The starting design is a 69-residue minibinder against the UPF0102 protein GCM10007392_12140 from Saccharospirillum. All structures and rankings here are computed, and none has been tested by experiment.

Target sequence: MVWRPTKGQAAETLAEQWCVQQGWSPITRNFRVKGGEIDLICLDDNTLVFIEVRQRRSERYGGAGASITAAKQRKLIIAAQQFLQGHREHASRPARFDVITLGRDDDLNWIKSAFTAG

Starting design: SKRDERRAARLIAKAKRELLPVARAEADTVDPDTGWGQLVNNAGWTYYVVVTQDDDTGDFYFNTVGVRN

Predicted complex (target, then binder):
């Protein structure tokens, strides 16, 4: 059966399945709060992993490197804080922020601990 | 096993050959943000195969991720 996601939905689904391949357990997708959002949240053993999923749109003009802007980092941090406040079962876990970027032909770039909350 | 891996590669290649004509035929009539995907099962693994169209070149390209069932 042929399934027809948006490019964003495809990227998120592929990233989630890649996380499962690593032995991580998906918790939720597209977690949104006022002021922030997280594309994917997984457990890597006892560690919460807050994941930004990016699809490489263009390498020639305006294409982002692997770095996350300060504004995007703040949005991820806000959402992560709200997630922890609302999910006591996870509140004492160590946590990290990762980035997964999907390019063409299985070009997947994973940046573990891409930034810290400070 | 290596035999299972080679069979998976052949099935994935077949899925790509089946997806590409569908993507080419539909690309002009669907939202430009559309992808085309298929699941392939082999030896207890599920492979997610997706084709999308590059925003700049118009080329179709693939991504594949395998996961244990």
């Amino acid at each position: 059966m042929v399934w027809r996601p948006t490019k964003g939905q495809a990227a998120e689904t592929l990233a989630e399945q890649w996380c499962v391949q690593q032995g991580w357990s998906p918790i939720t997708r597209n977690f949104r709060v006022k002021g922030g959002e997280i594309d994917l949240i997984c457990l890597d053993d006892n560690t919460l992993v807050f994941i930004e999923v990016r699809q490489r749109r263009s390498e020639r003009y305006g294409g982002a490197g692997a770095s996350i802007t300060a504004a995007k980092q703040r949005k991820l941090i806000i959402a992560a804080q709200q997630f922890l406040q609302g999910h006591r079962e996870h509140a004492s876990r160590p946590a990290r922020f990762d980035v997964i970027t999907l390019g063409r032909d299985d070009d997947l770039n994973w940046i573990k601990s891409a930034f810290t909350a400070g | 096993s290596k035999r299972d891996e080679r069979r998976a590669a052949r099935l994935i290649a077949k899925a790509k050959r089946e997806l590409l004509p569908v993507a080419r035929a539909e690309a002009d009539t669907v939202d430009p943000d559309t992808g085309w995907g298929q699941l392939v099962n082999n030896a207890g693994w599920t492979y997610y195969v997706v084709v999308t169209q590059d925003d700049d070149t118009g080329d179709f390209y693939f991504n594949t991720v395998g996961v244990r069932n």

The binder's first strand and the loop before it make backbone hydrogen bonds with the target's N-terminal stretch at W3, P5 and K7. Its second and third strands cover the target helix carrying L14 and Q17, and the third also runs beside the target's turn at D105 and D106.

What happens with E26→W/V65→F, in the first helix and third strand?

Result: The design ranks far lower. E26 formed a salt bridge with target R4, and V65 sat against target L14, Q17 and W18. The altered binder cannot be placed reliably, so the lost charge and crowding by the new rings are only possible explanations.

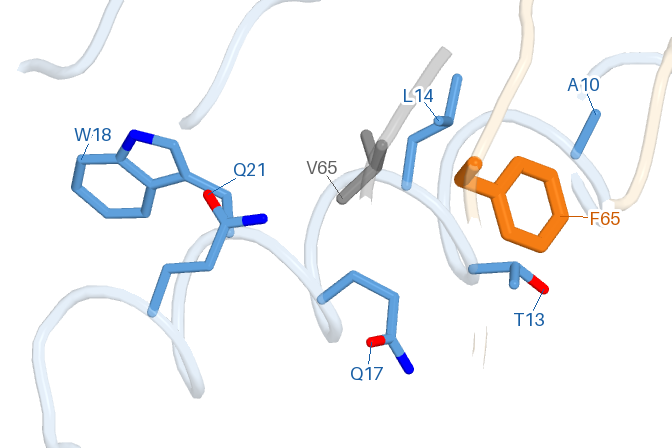
V65→F, with the old side chain gray, the new one orange and target residues, including L14, Q17 and W18, blue. These views use one predicted model apiece and draw its polar contacts as dashes; the text counts only contacts that most of the models share.

How does L19→E/Y48→F fare, in the first helix and second strand?

Result: Predicted affinity decreases sharply. L19 touched target V2, while Y48 lay against target W3, T13 and Q17. One change puts a charge at a nonpolar contact and the other removes a hydroxyl, but with no trustworthy model of the complex, the cause stays open.

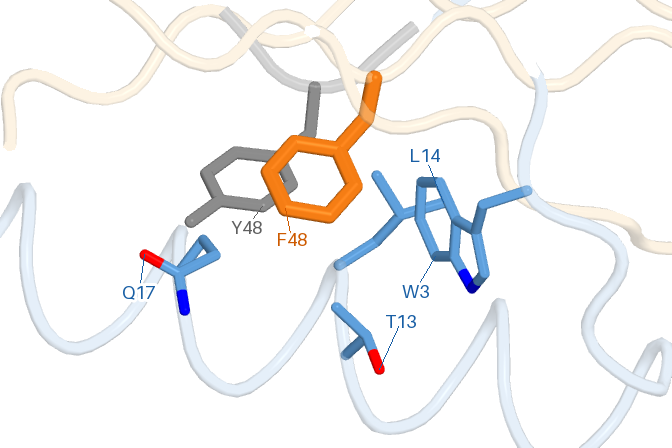
Y48→F, laid onto the earlier design's pose, near target W3, T13 and Q17.

What about G35→A/N63→H, in the loop before the first strand and in the third strand?

Result: This design ranks higher, and both changes are carried forward. A35 retains the backbone hydrogen bond to target P5 and now touches target K7. H63 preserves the contact with target L14 and the bond to target G103's backbone, while also reaching target L102. Elsewhere, binder D33 gains a salt bridge to target R57. Either larger side chain may help by filling spare room.

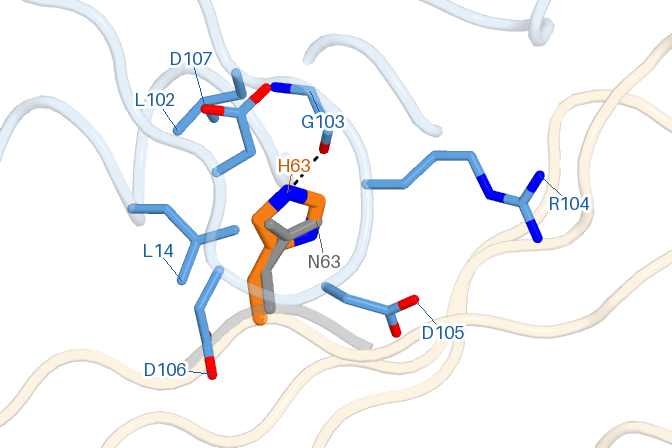
N63→H among target L14, L102 and G103.

Where does G37→V/V50→I land, enlarging residues in the first and second strands?

Result: It ranks worse than the best design so far. V37 still bonds to target W3's backbone and adds contact with target P5, while I50 meets target L14 as valine did. However, binder D33 and D54 lose contacts with the target's R57–E59 loop, suggesting that the added bulk shifts the fit.

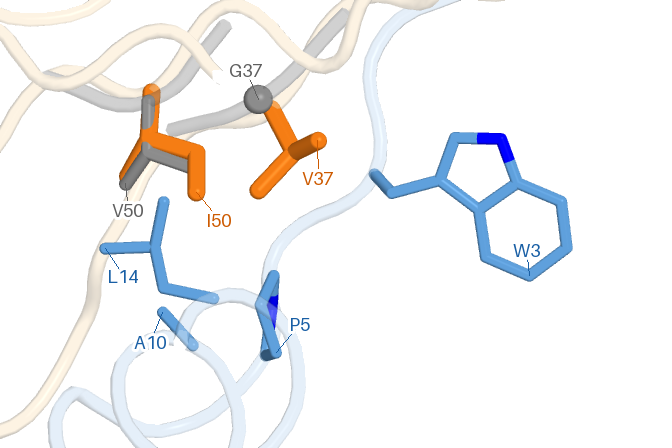
G37→V/V50→I with target W3, P5, A10 and L14.

What does Q38→L/V67→T do, in the first and third strands?

Result: Predicted affinity increases, and both changes stay. Q38 only grazed target M1 and W3, whereas leucine rests against target M1 and V2, natural partners for a nonpolar side chain. T67 maintains contact with target Q17 and V20, reaches target Q21 and adds a hydrogen bond to Q17. This design alone cannot apportion the credit.

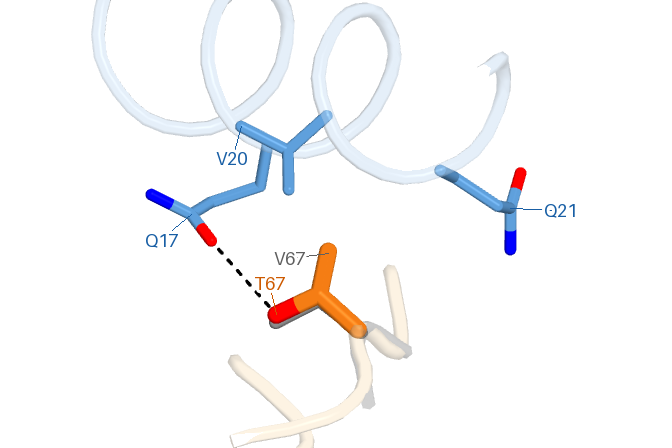
V67→T beside target Q17, V20 and Q21.

How about D54→R/G66→Y, in the second and third strands?

Result: The pair ranks lower. D54 had a salt bridge with target R104. Arginine puts a like charge there instead, and binder D59 loses its own bridge to R104. Y66 retains the backbone bond to target Q21, so repulsion is the more visible explanation, though tyrosine may contribute.

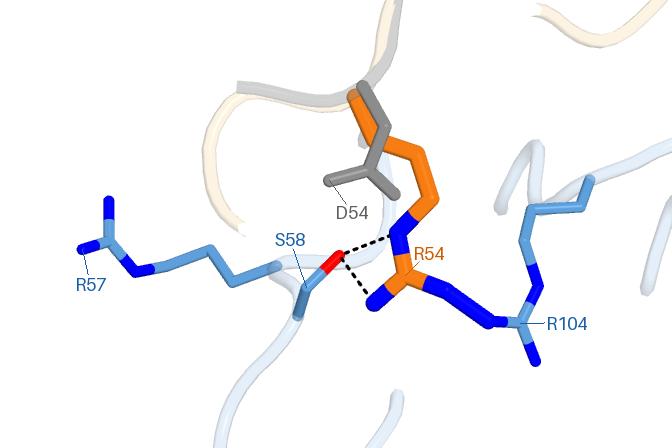
D54→R near target R57, S58 and R104.

What follows from Y48→K/D59→I, on those same two strands?

Result: The design ranks far worse. K48 still touches target T13 and Q17 but loses tyrosine's contact with target W3. I59 gives up the salt bridge to target R104 and finds no consistent partner. Losing aromatic packing, charge pairing or both could account for the drop.

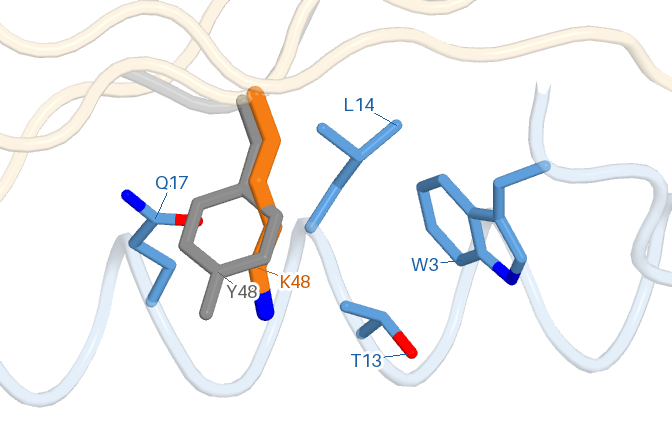
Y48→K with target W3, T13 and Q17.

What is the effect of T64→V, in the third strand?

Result: The ranking is about the same, and threonine stays. Both residues bond to target D106 through their backbone, which probably explains why swapping a hydroxyl for a methyl matters little.

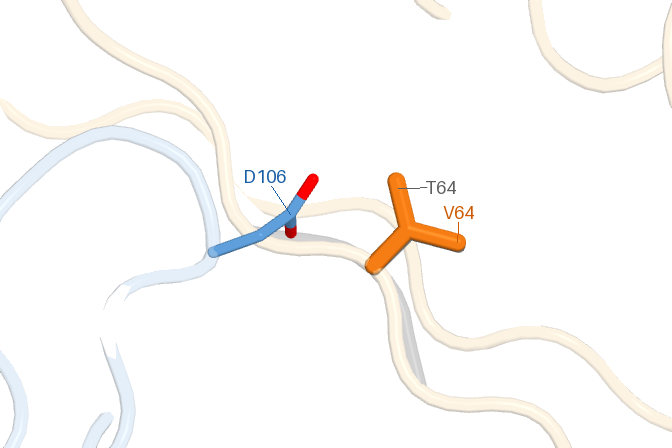
T64→V next to target D106.

How does D33→G/L38→Q turn out, changing the loop and restoring the first strand's glutamine?

Result: Predicted affinity decreases. Q38 again only brushes target M1 and W3. G33 preserves the backbone bond to target K7, but binder P32 and A35 lose their contacts with that lysine. A more flexible loop and reduced nonpolar packing are both plausible causes.

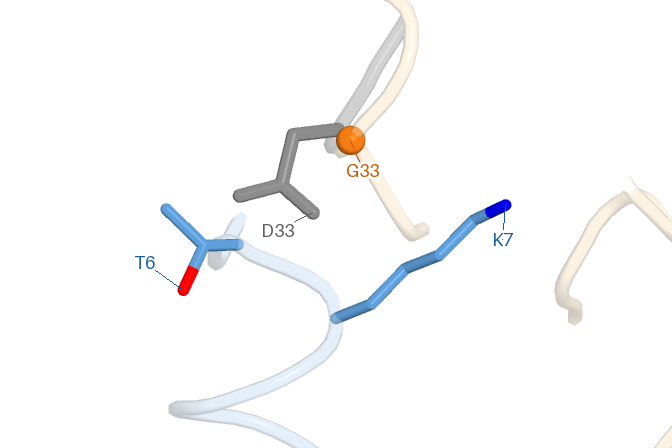
D33→G beside target T6 and K7.

And T67→V, which restores the third strand's original valine?

Result: Predicted affinity is essentially unchanged, and T67 is retained. Valine covers target Q17, V20 and Q21 without the hydrogen bond to Q17. That bond therefore looks dispensable, pointing to L38 as the source of the earlier gain from Q38→L/V67→T.

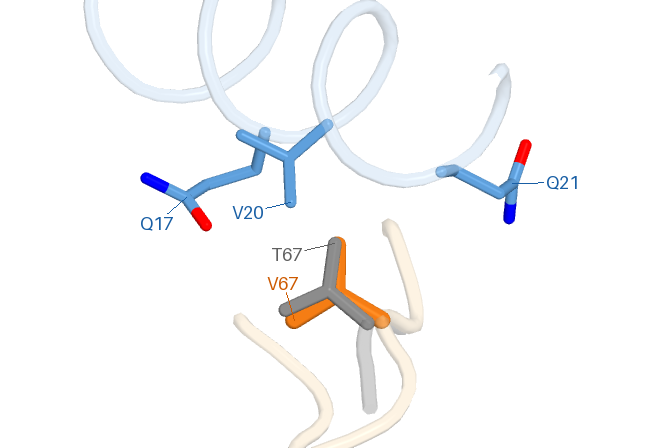
T67→V against target Q17, V20 and Q21.

What comes of Y61→R/F62→Q, at neighbouring third-strand positions?

Result: This design ranks lower. Y61 lay against target R104, and arginine does too, but brings a positive charge close to it. Binder D54 also loses its bridge to R104. Q62 maintains the backbone bonds to target D105 and D106. Repulsion is again a likely factor, although removing the phenylalanine ring could matter as well.

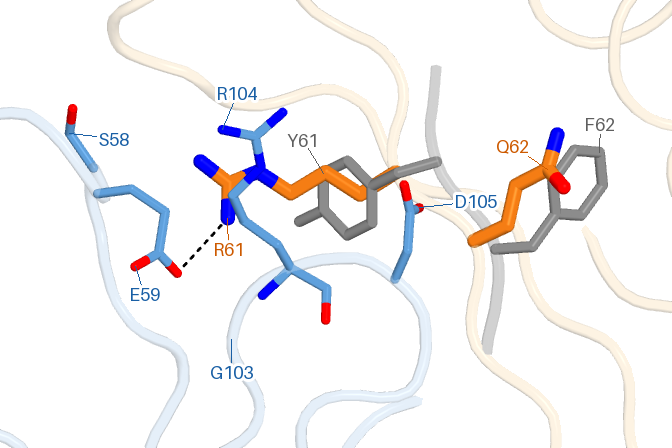
Y61→R/F62→Q near target G103, R104 and D105.

How does T52→F compare, in the second strand?

Result: It ranks better and becomes the best design so far. Threonine touched only target K7, while phenylalanine reaches target K7, A10, L14 and Q55. Binder D54 also regains contact with target S58 and E59. This single change earns the credit, probably because the ring fills a largely nonpolar space beside the target helix.

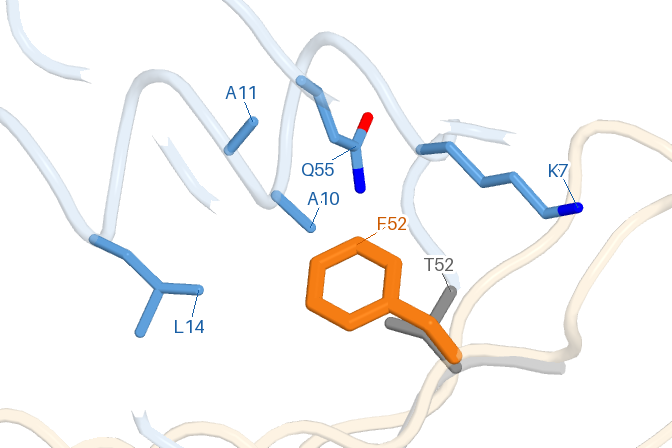
T52→F among target K7, A10, L14 and Q55.

What happens with A35→L/T64→H, in the loop and third strand?

Result: Predicted affinity decreases greatly. Both residues keep their backbone bonds and add contacts, L35 with target R4 and T6, and H64 with target D106. Yet binder L19, P32 and D33 lose interactions with target V2, K7 and R57, respectively. Leucine may displace a loop that accommodates alanine, though histidine's part is unresolved.

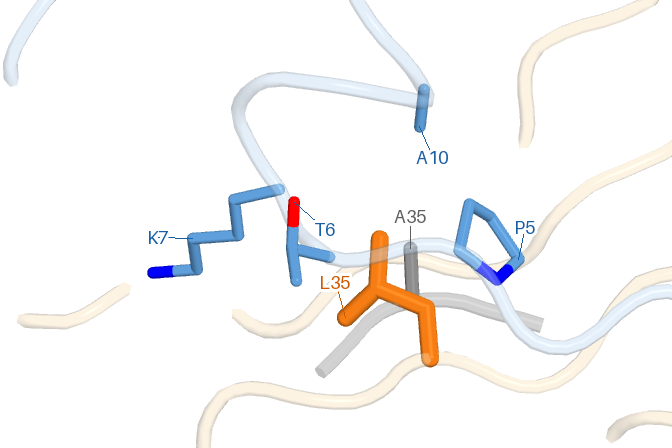
A35→L beside target P5, T6 and K7.

Where does A35→R/T67→Y land, also in the loop and third strand?

Result: It ranks far lower. A35 sat against target P5 and K7, and T67 against target Q17, V20 and Q21. Both replacements are much larger and may not fit, but the modelled complex is too uncertain to show their contacts.

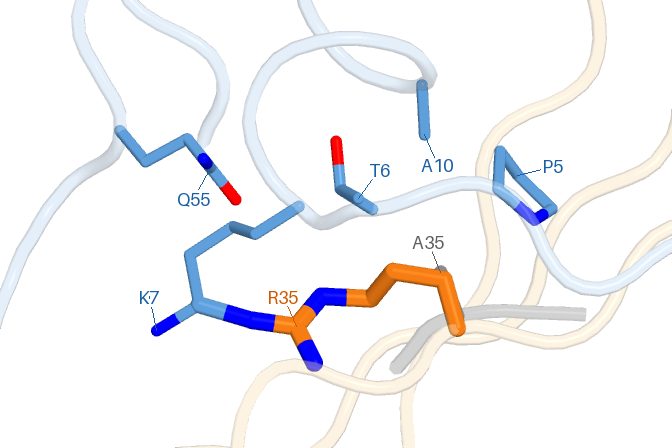
A35→R with target P5, K7 and Q55.

What about Y61→W/H63→E, both in the third strand?

Result: The design ranks worse. W61 touches target G103 and R104 but lacks tyrosine's hydrogen bond to target R56's backbone. E63 still contacts target L14 and L102, trades the bond to target G103 for one to target D107, and sets a negative charge near target D106. The missing bonds or the repulsion could be responsible.

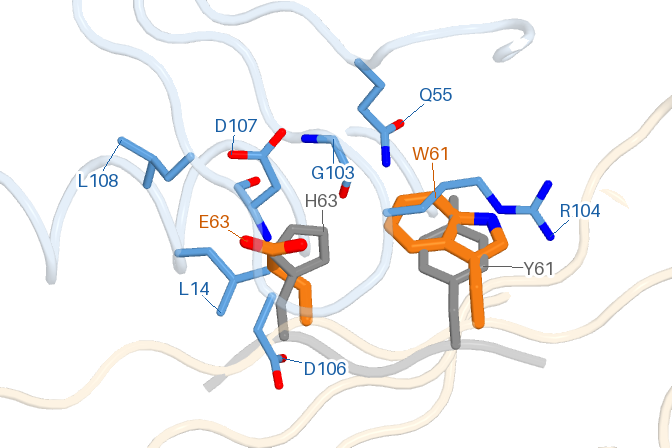
Y61→W/H63→E near target G103, R104, D106 and D107.

How does Q53→R/H63→Q fare, in the second and third strands?

Result: Predicted affinity decreases. R53 makes the same backbone bond to target K7 as before. Q63 touches target D106 and bonds to target D107's backbone, but loses histidine's contacts with target L14, L102 and G103. The ring may suit this site better, though arginine's effect cannot be separated.

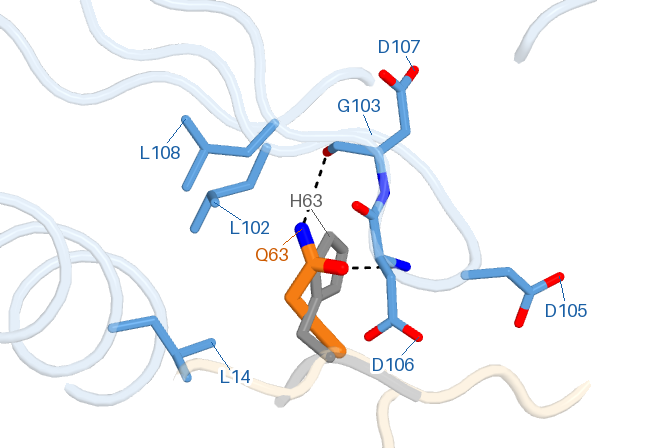
H63→Q among target L14, L102, D106 and D107.

The best design overall carries G35→A/Q38→L/T52→F/N63→H/V67→T. It ranks far higher than the start, and its interface is predicted with confidence.

Final sequence: SKRDERRAARLIAKAKRELLPVARAEADTVDPDTAWGLLVNNAGWTYYVVVFQDDDTGDFYFHTVGTRN

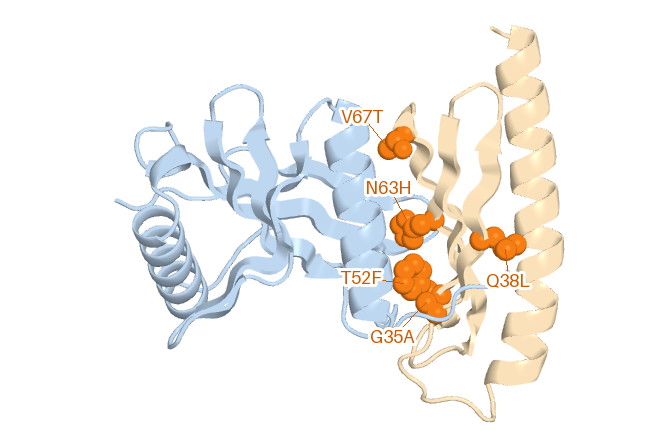
The final complex, with the target pale blue, the binder pale orange and the side chains that differ from the start as orange spheres.

For this target, the predictions favor a binder whose backbone bonds to both the target's N-terminal stretch and its D105–D106 turn, with nonpolar packing around those bonds. The clearest side-chain preferences are phenylalanine at binder position 52, against the target helix, and leucine at 38, against target M1 and V2. Alanine at 35 and histidine at 63 are favored as a pair. Tyrosines at 48 and 61, valines at 50 and 65, and aspartates at 54 and 59 look worth keeping, though that evidence comes from paired changes. Positions 64 and 67 accept either threonine or valine.

The predictions disfavor designs with bulky residues at binder position 35, positive charge beside target R104 or negative charge beside target D106. Extra contacts at one position are no guarantee of higher predicted affinity when others are lost elsewhere.